# A nanobody against endodeoxyribonuclease RusA

The target, RusA: MGFKTYKYRLPFKPDTVNSHWIITSRGKALSKEGKQFRKDVQNYIKLYKIYRFVGEIKVRIKLFFKDKRKRDVDNYLKGILDSFNGILWNDDSQIYCLQVTKELSKDNFFEIEIEGTE

The starting nanobody, numbered sequentially along its chain: QVQLQESGGGLVQAGGSLRLSCAASGNIFSRNSGGWYRQAPGKEREFVAGIKRDGETLYADSVKGRFTISRDNAKNTVYLQMNSLKPEDTAVYYCAVLVVRRGEIIEPYSYWGQGTQVTVSS

Folding the sequences together gives this model.
């Protein structure tokens, strides 16, 4: 068991909290866009034969967007973290340090860097 | 560098079938997972199917039972058999190989082909 740093590049546009959930007569539910984002991310990660982090982790997220439209970076955290919860780690409470930044790029995608023990 | 070339796309009527091929340089698919993704105009890229090094397969819910991914290691080629095609399957289909670079940082990443167009008319 050793200290590891994994860096994933996810070729999917980050999903904002505003499009990730919908309000129904029965309460909050995952939107069509939210379901698709989560499935795409999870299927992509599973193809790498990944190992799950145990214990405390640091997480660094970089969001890449094609334009400079106003965006609150924290609106993208829930969709991303929910996609990895139970896959790359057991519970979000393992995260003792979380960083998110945004950058301009040619494509919409995101990167996640995870430090911890596996 | 890994080079991937998709082929087999085209125009087909709803209910029809197509078989996509993804030929790679070297023996990359025998040692790594392969995958198919698609992107329709104005939409984001989505996962379609994947095949792991050990032969285990994964499918998007929208294609389960209709699409079959397979691999021929002797030809270093991954295939996608697409049956019962629907207009919503219309997209550019991309082949990918998924590798892990191991150094101070463990970096999973992908190589992608240029894509092949699939158009399903109603």
């Amino acid at each position: 068991m050793g200290f590891k740093t994994y860096k994933y590049r996810l070729p999917f546009k980050p999903d904002t909290v505003n499009s990730h959930w919908i309000i129904t007569s029965r309460g909050k539910a995952l939107s069509k866009e939210g379901k698709q984002f989560r499935k795409d991310v999870q299927n992509y990660i599973k193809l790498y034969k990944i190992y799950r982090f145990v214990g405390e982790i640091k997480v660094r997220i970089k969001l890449f967007f094609k334009d400079k439209r106003k965006r609150d970076v924290d609106n993208y955290l829930k969709g991303i973290l929910d996609s990895f919860n139970g896959i790359l780690w057991n519970d979000d409470s393992q995260i003792y340090c979380l960083q998110v930044t945004k950058e301009l790029s040619k494509d919409n995608f995101f990167e996640i860097e995870i430090e911890g023990t596996e | 560098q890994v080079q991937l070339q998709e082929s087999g796309g085209g125009l087909v009527q709803a209910g029809g079938s197509l078989r996509l091929s993804c030929a790679a340089s070297g023996n990359i698919f025998s040692r790594n997972s392969g995958g198919w993704y698609r992107q329709a105009p104005g939409k984001e890229r989505e996962f379609v199917a994947g095949i792991k090094r050990d032969g285990e397969t994964l499918y998007a819910d929208s294609v389960k039972g209709r699409f079959t991914i397979s691999r021929d290691n002797a030809k270093n080629t991954v295939y996608l058999q697409m049956n019962s095609l629907k207009p919503e399957d219309t997209a550019v289909y991309y082949c990918a190989v998924l590798v892990v670079r191991r150094g101070e940082i463990i970096e999973p990443y992908s190589y992608w082909g240029q894509g092949t167009q699939v158009t399903v008319s109603s």

All structures and binding effects here are computed predictions, and none comes from an experiment.

## CDR3 and CDR1

Q: What does I106T do in the binder's CDR3?

A: The variant is predicted to bind much more weakly. Ile106 lies against target Tyr6 and forms backbone hydrogen bonds with Thr5 and Lys7. Threonine yields no reliable complex, perhaps because this strand pairing needs a larger, nonpolar side chain for support.

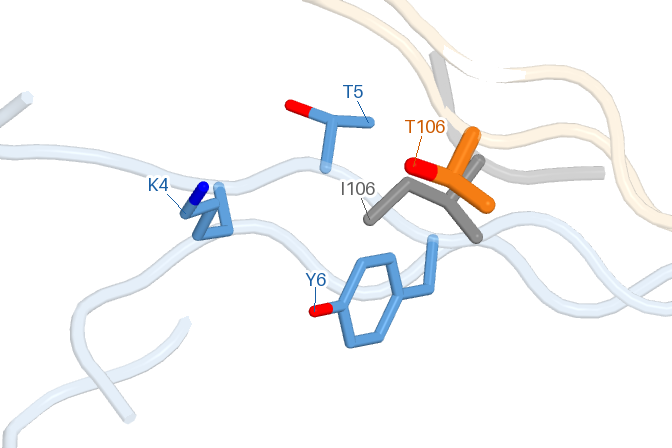
I106T beside target Lys4, Thr5 and Tyr6, with the old side chain gray, the new one orange and target residues blue. These views use one predicted model apiece and draw its polar contacts as dashes; the text goes by what most predictions agree on, which may be fewer bonds.

Q: What about Y109E, further along CDR3?

A: Predicted binding is tighter, and this becomes the running best. Tyr109 made a backbone hydrogen bond to target Tyr48, whereas glutamate makes no lasting contact. Binder Ser110 also loses its bonds to target Tyr44 and Tyr48. However, framework Arg45 gains a hydrogen bond to the target's Pro11 backbone and a salt bridge with Asp107, while binder Phe47 meets target Phe12. The benefit may therefore be indirect.

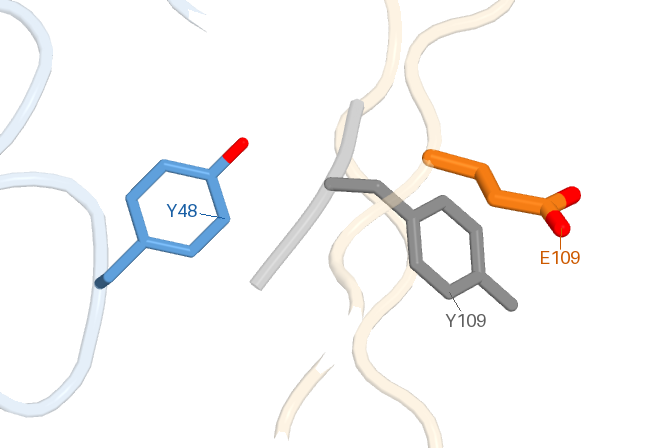
Y109E with target Tyr48.

Q: With Glu109 in place, how does S33L in CDR1 fare?

A: It is expected to bind far more weakly. Ser33 rests on target Leu47 and hydrogen-bonds to its backbone. Leucine is bulkier and has no hydroxyl, which may explain why no dependable pose emerges.

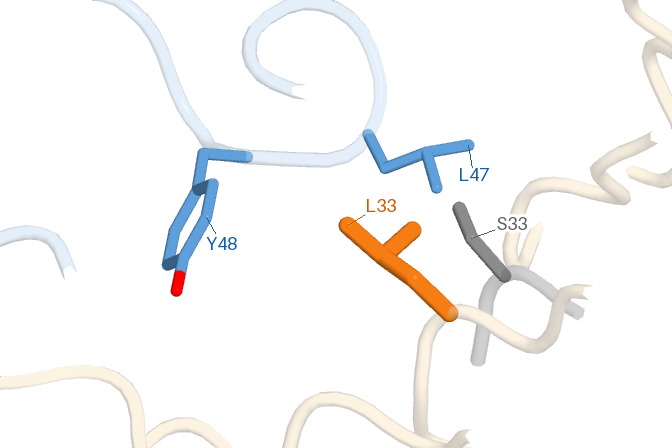
S33L with target Leu47 and Tyr48.

Q: And I106T, now alongside Glu109?

A: Again, predicted binding is much weaker. In the running best, Ile106 touches target Tyr6 and Tyr51 and pairs with the Lys7 backbone. Threonine leaves the complex uncertain, reinforcing the case for a hydrophobic side chain here.

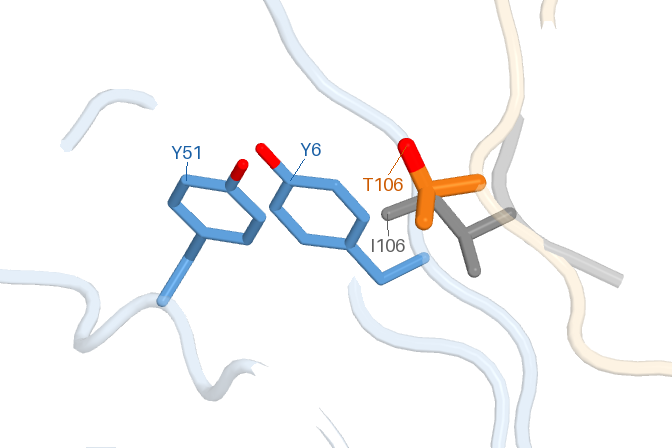
I106T with target Tyr6 and Tyr51.

## The loops facing the target's helix

Q: What follows from L58F in CDR2?

A: Modelled binding weakens sharply. Leu58 sits against target Lys46 and Leu47. Phenylalanine is also hydrophobic, yet gives no trustworthy pose, suggesting that shape matters too.

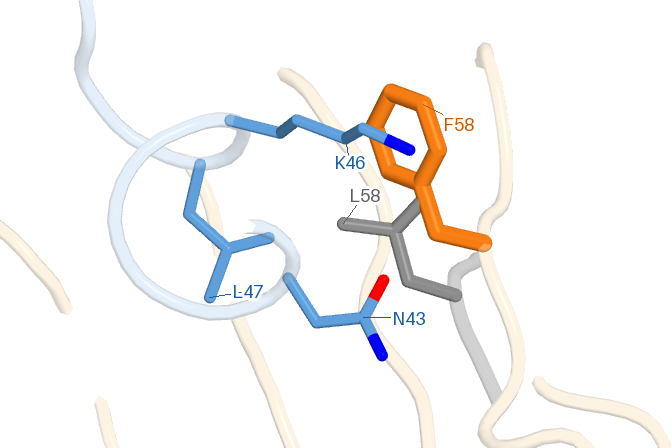
L58F with target Asn43, Lys46 and Leu47.

Q: Back in CDR1, what does S33W do?

A: This variant is predicted to bind much more weakly, and its placement is unresolved. Like leucine, tryptophan probably crowds the spot where serine bonds to the target's Leu47 backbone.

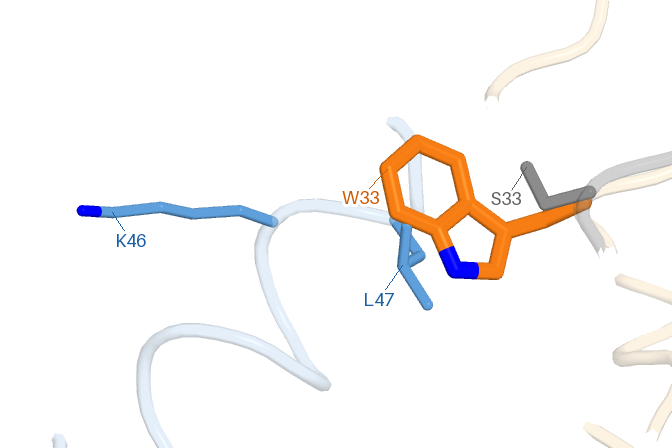
S33W, laid onto the earlier design's pose, with target Lys46 and Leu47.

Q: How does K52R in CDR2 compare with the running best?

A: Far weaker binding is predicted. Arginine keeps lysine's charge and its contact with target Leu47, and adds a hydrogen bond to the Lys46 backbone. But binder Arg45 loses its bonds to target Pro11 and Asp107, so the larger group may shift the nanobody at a cost elsewhere.

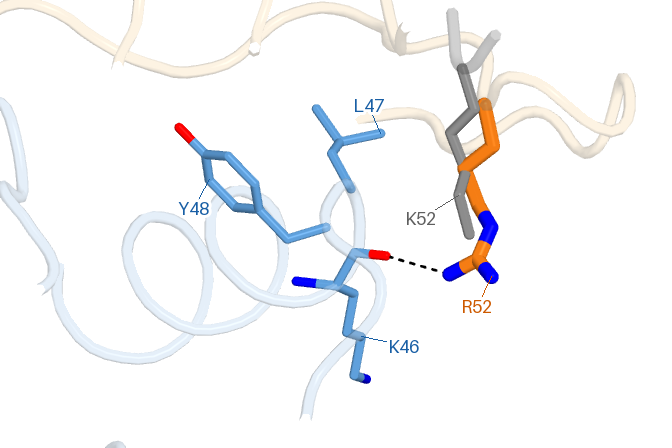
K52R with target Lys46, Leu47 and Tyr48.

Q: What happens with L58S?

A: It is expected to bind much more weakly, with no convincing pose. Serine is probably too small and polar to cover target Lys46 and Leu47 as leucine does.

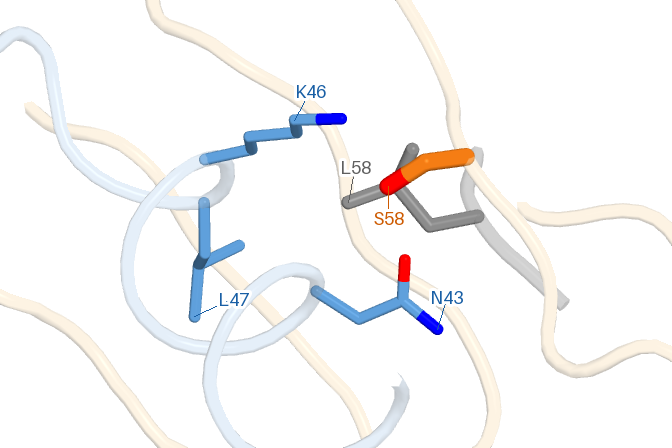
L58S with target Asn43, Lys46 and Leu47.

Q: And with K52N?

A: Predicted binding falls steeply, and the complex cannot be placed reliably. Asparagine lacks the long carbon chain that lysine can lay against target Leu47. Together with arginine's result, this suggests that both reach and slenderness matter.

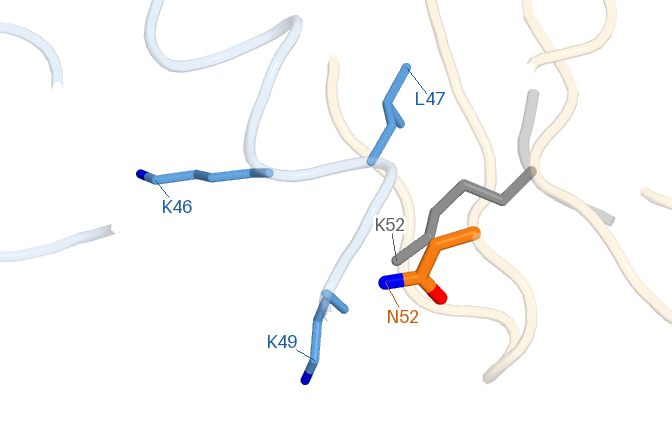
K52N with target Lys46, Leu47 and Lys49.

Q: What does V100N do in CDR3?

A: The variant is predicted to bind more weakly. Valine presses against target Tyr48, while asparagine only grazes Tyr48 and Lys49, so a nonpolar contact seems preferable. Binder Glu109 gains a backbone bond to Tyr48, but binder Glu44 loses its salt bridge to target Lys13, and Arg45 loses its bonds to target Pro11 and Asp107.

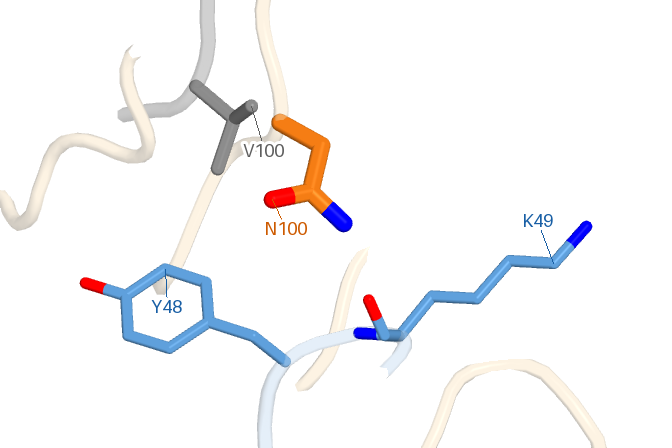
V100N with target Tyr48 and Lys49.

Q: How does L58Y fare?

A: Much weaker binding is computed, again without a credible pose. Two aromatic rings and a small polar group have now fared poorly here, suggesting that leucine's size and shape suit target Lys46 and Leu47.

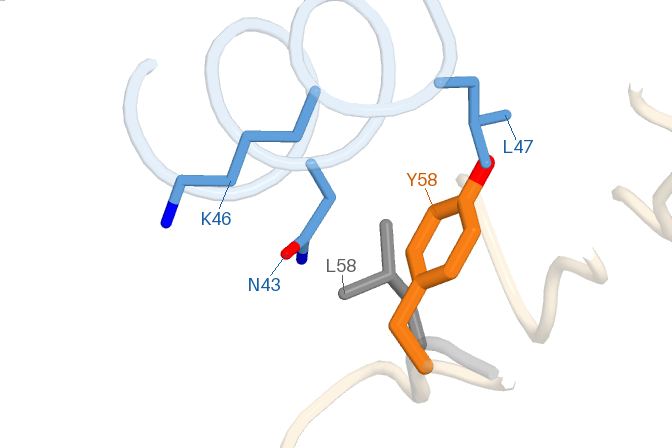
L58Y, laid onto the earlier design's pose, with target Asn43, Lys46 and Leu47.

## The base of CDR3

Q: What is the effect of L98F?

A: It is predicted to bind far more weakly. Like leucine, phenylalanine touches target Tyr44, Leu47 and Tyr48, but the surroundings change. Binder Tyr37 leaves target Phe12, and binder Glu44 leaves target Lys13. Binder Lys52 gains contact with target Lys46, but binder Arg53 approaches the like-charged target Lys49. The ring may nudge the nanobody out of position.

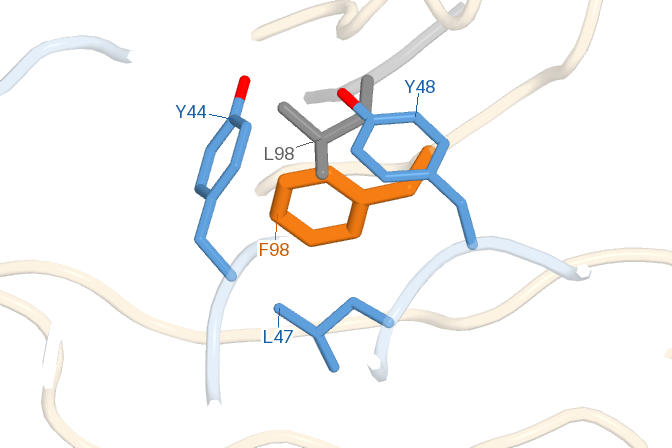
L98F with target Tyr44, Leu47 and Tyr48.

Q: What about L98R?

A: Expected binding is much weaker, and no dependable complex forms in the prediction. A long, charged side chain probably fits poorly among target Tyr44, Leu47 and Tyr48.

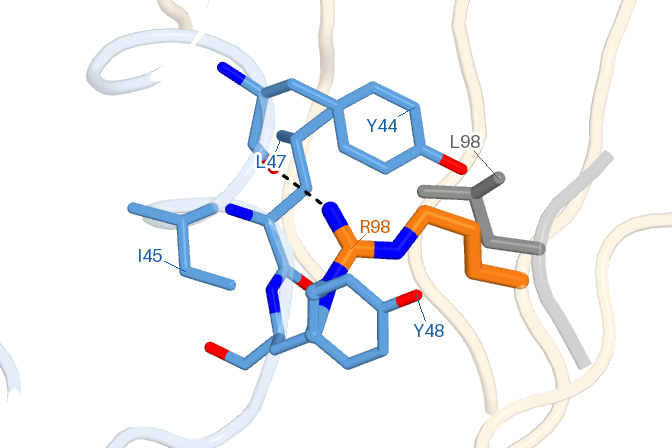
L98R with target Tyr44, Ile45, Leu47 and Tyr48.

Q: And L98H?

A: This variant is predicted to bind more tightly and becomes the running best. Histidine keeps leucine's contacts and adds a hydrogen bond to target Tyr48. Binder Glu109 bonds to Tyr48 through its backbone, and Ser110 regains its bonds to Tyr44 and Tyr48, although Lys52 leaves target Leu47. A ring smaller than phenylalanine's, and able to hydrogen-bond, seems to suit these tyrosines.

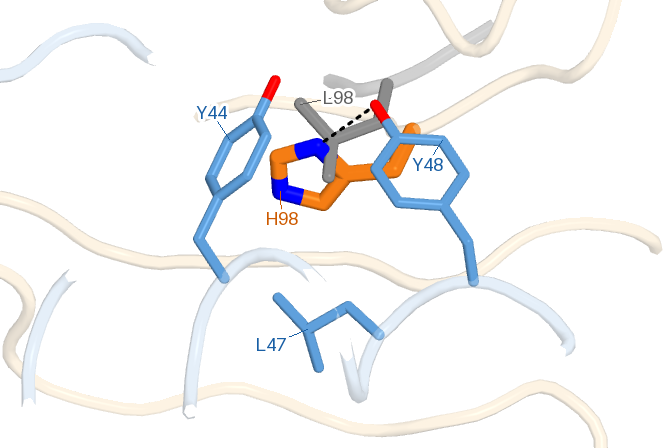
L98H with target Tyr44, Leu47 and Tyr48.

## Along CDR3 and into CDR1

Q: With Glu109 and His98 carried forward, what does I105V do?

A: Predicted binding is about the same, so Ile105 stays. Both residues rest on target Thr5, and isoleucine's extra carbon apparently adds little.

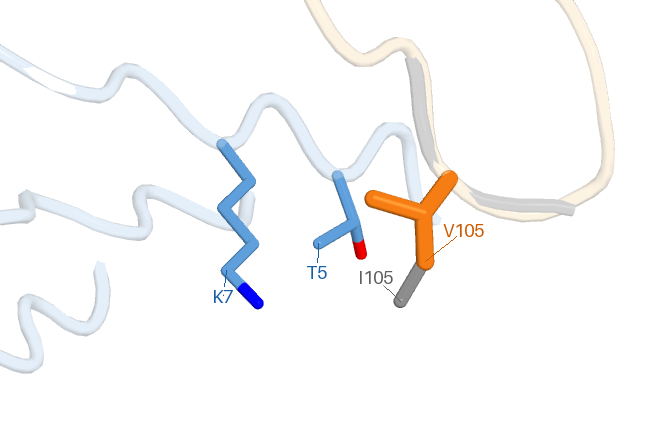
I105V with target Thr5 and Lys7.

Q: What comes of R102K in CDR3?

A: Little changes in modelled binding, and Arg102 remains. Arginine only brushes target Tyr51, and lysine has no persistent contact, so there seems little to gain or lose.

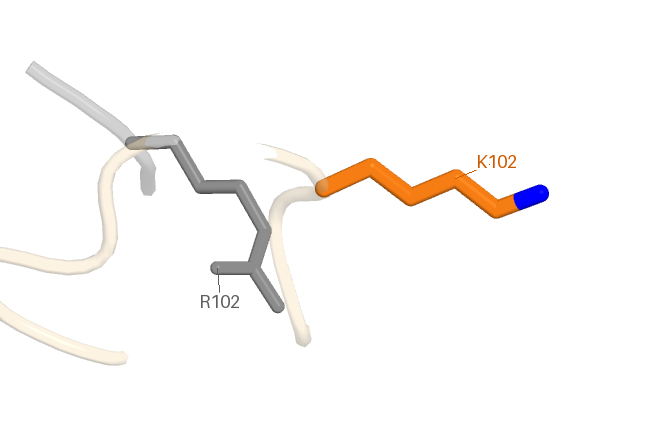
R102K, with the old binder laid onto the new pose and no target residue near enough to draw.

Q: How does P108F in CDR3 fare?

A: Tighter binding is predicted, making it the running best. Proline touches target Tyr8 and Tyr48. Phenylalanine also reaches Tyr6 and Tyr51, and forms backbone hydrogen bonds with Lys7 and Arg9. Unlike proline, it has a backbone NH to donate, so it probably improves both strand pairing and aromatic packing. This apparently outweighs the loss of the bonds from binder His98 and Ser110 to Tyr48.

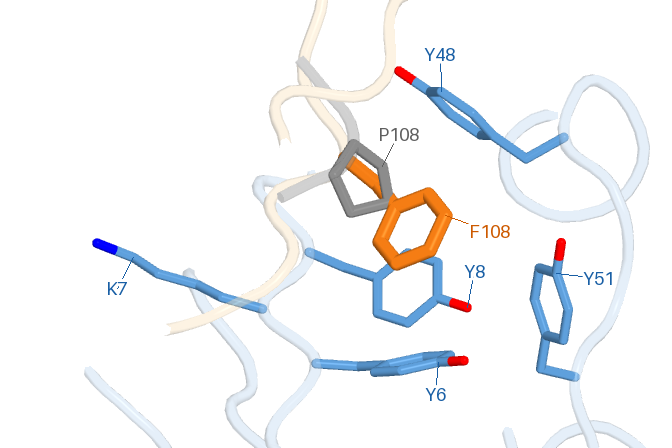
P108F with target Tyr6, Lys7, Tyr8, Tyr48 and Tyr51.

Q: What does G34P do in CDR1?

A: The variant is predicted to bind about as tightly, so Gly34 stays. Either residue only skims target Leu47. Binder Lys52 loses a hydrogen bond to the target's Lys46 backbone, and binder Glu107 leaves target Lys7, with little apparent cost.

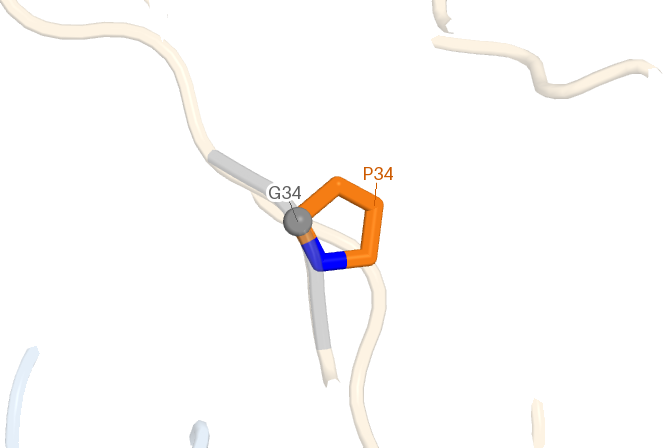
G34P, with no target residue near enough to draw.

## The whole interface

The best design carries the substitutions Y109E + L98H + P108F. It is predicted to bind much more tightly than the starting nanobody, with a confidently modelled interface.

Its sequence: QVQLQESGGGLVQAGGSLRLSCAASGNIFSRNSGGWYRQAPGKEREFVAGIKRDGETLYADSVKGRFTISRDNAKNTVYLQMNSLKPEDTAVYYCAVHVVRRGEIIEFESYWGQGTQVTVSS

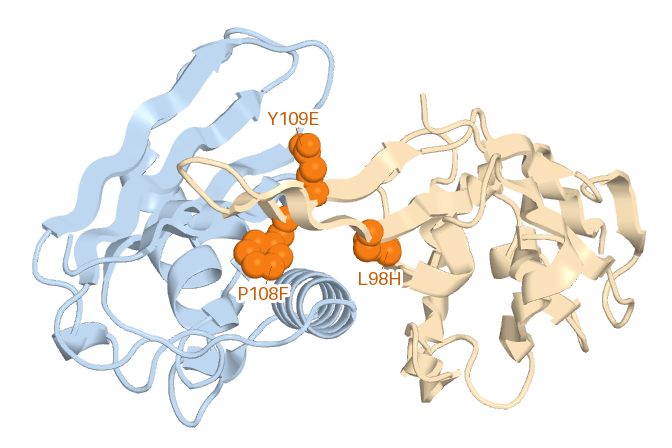
The final complex, with the target pale blue, the binder pale orange and the side chains that differ from the start as orange spheres.

Along the target's strand from Thr5 to Arg9, the predictions favor backbone pairing backed by hydrophobic side chains: isoleucine at binder position 106, and phenylalanine at 108 among the target's tyrosines.

Around the target's helix and adjoining Tyr48, they favor closely matched sizes: histidine at binder position 98, nonpolar valine at 100, small hydrogen-bonding serine at 33, slender lysine at 52 and leucine at 58. Glutamate is preferred to tyrosine at 109, probably indirectly.

The framework contributes too, although it was not varied. Binder Tyr37, Arg45 and Trp112 cover target Pro11 and Phe12, binder Phe47 meets target Asp40 and Asn43, and binder Glu44 and Asp61 form salt bridges with target Lys13 and Lys39.

The predictions argue against bulk at binder position 33, aromatic rings at 58, phenylalanine or arginine at 98, arginine or asparagine at 52, and small polar replacements at 58, 100 and 106. Positions 34, 102 and 105 tolerate the substitutions tried, without predicted gain.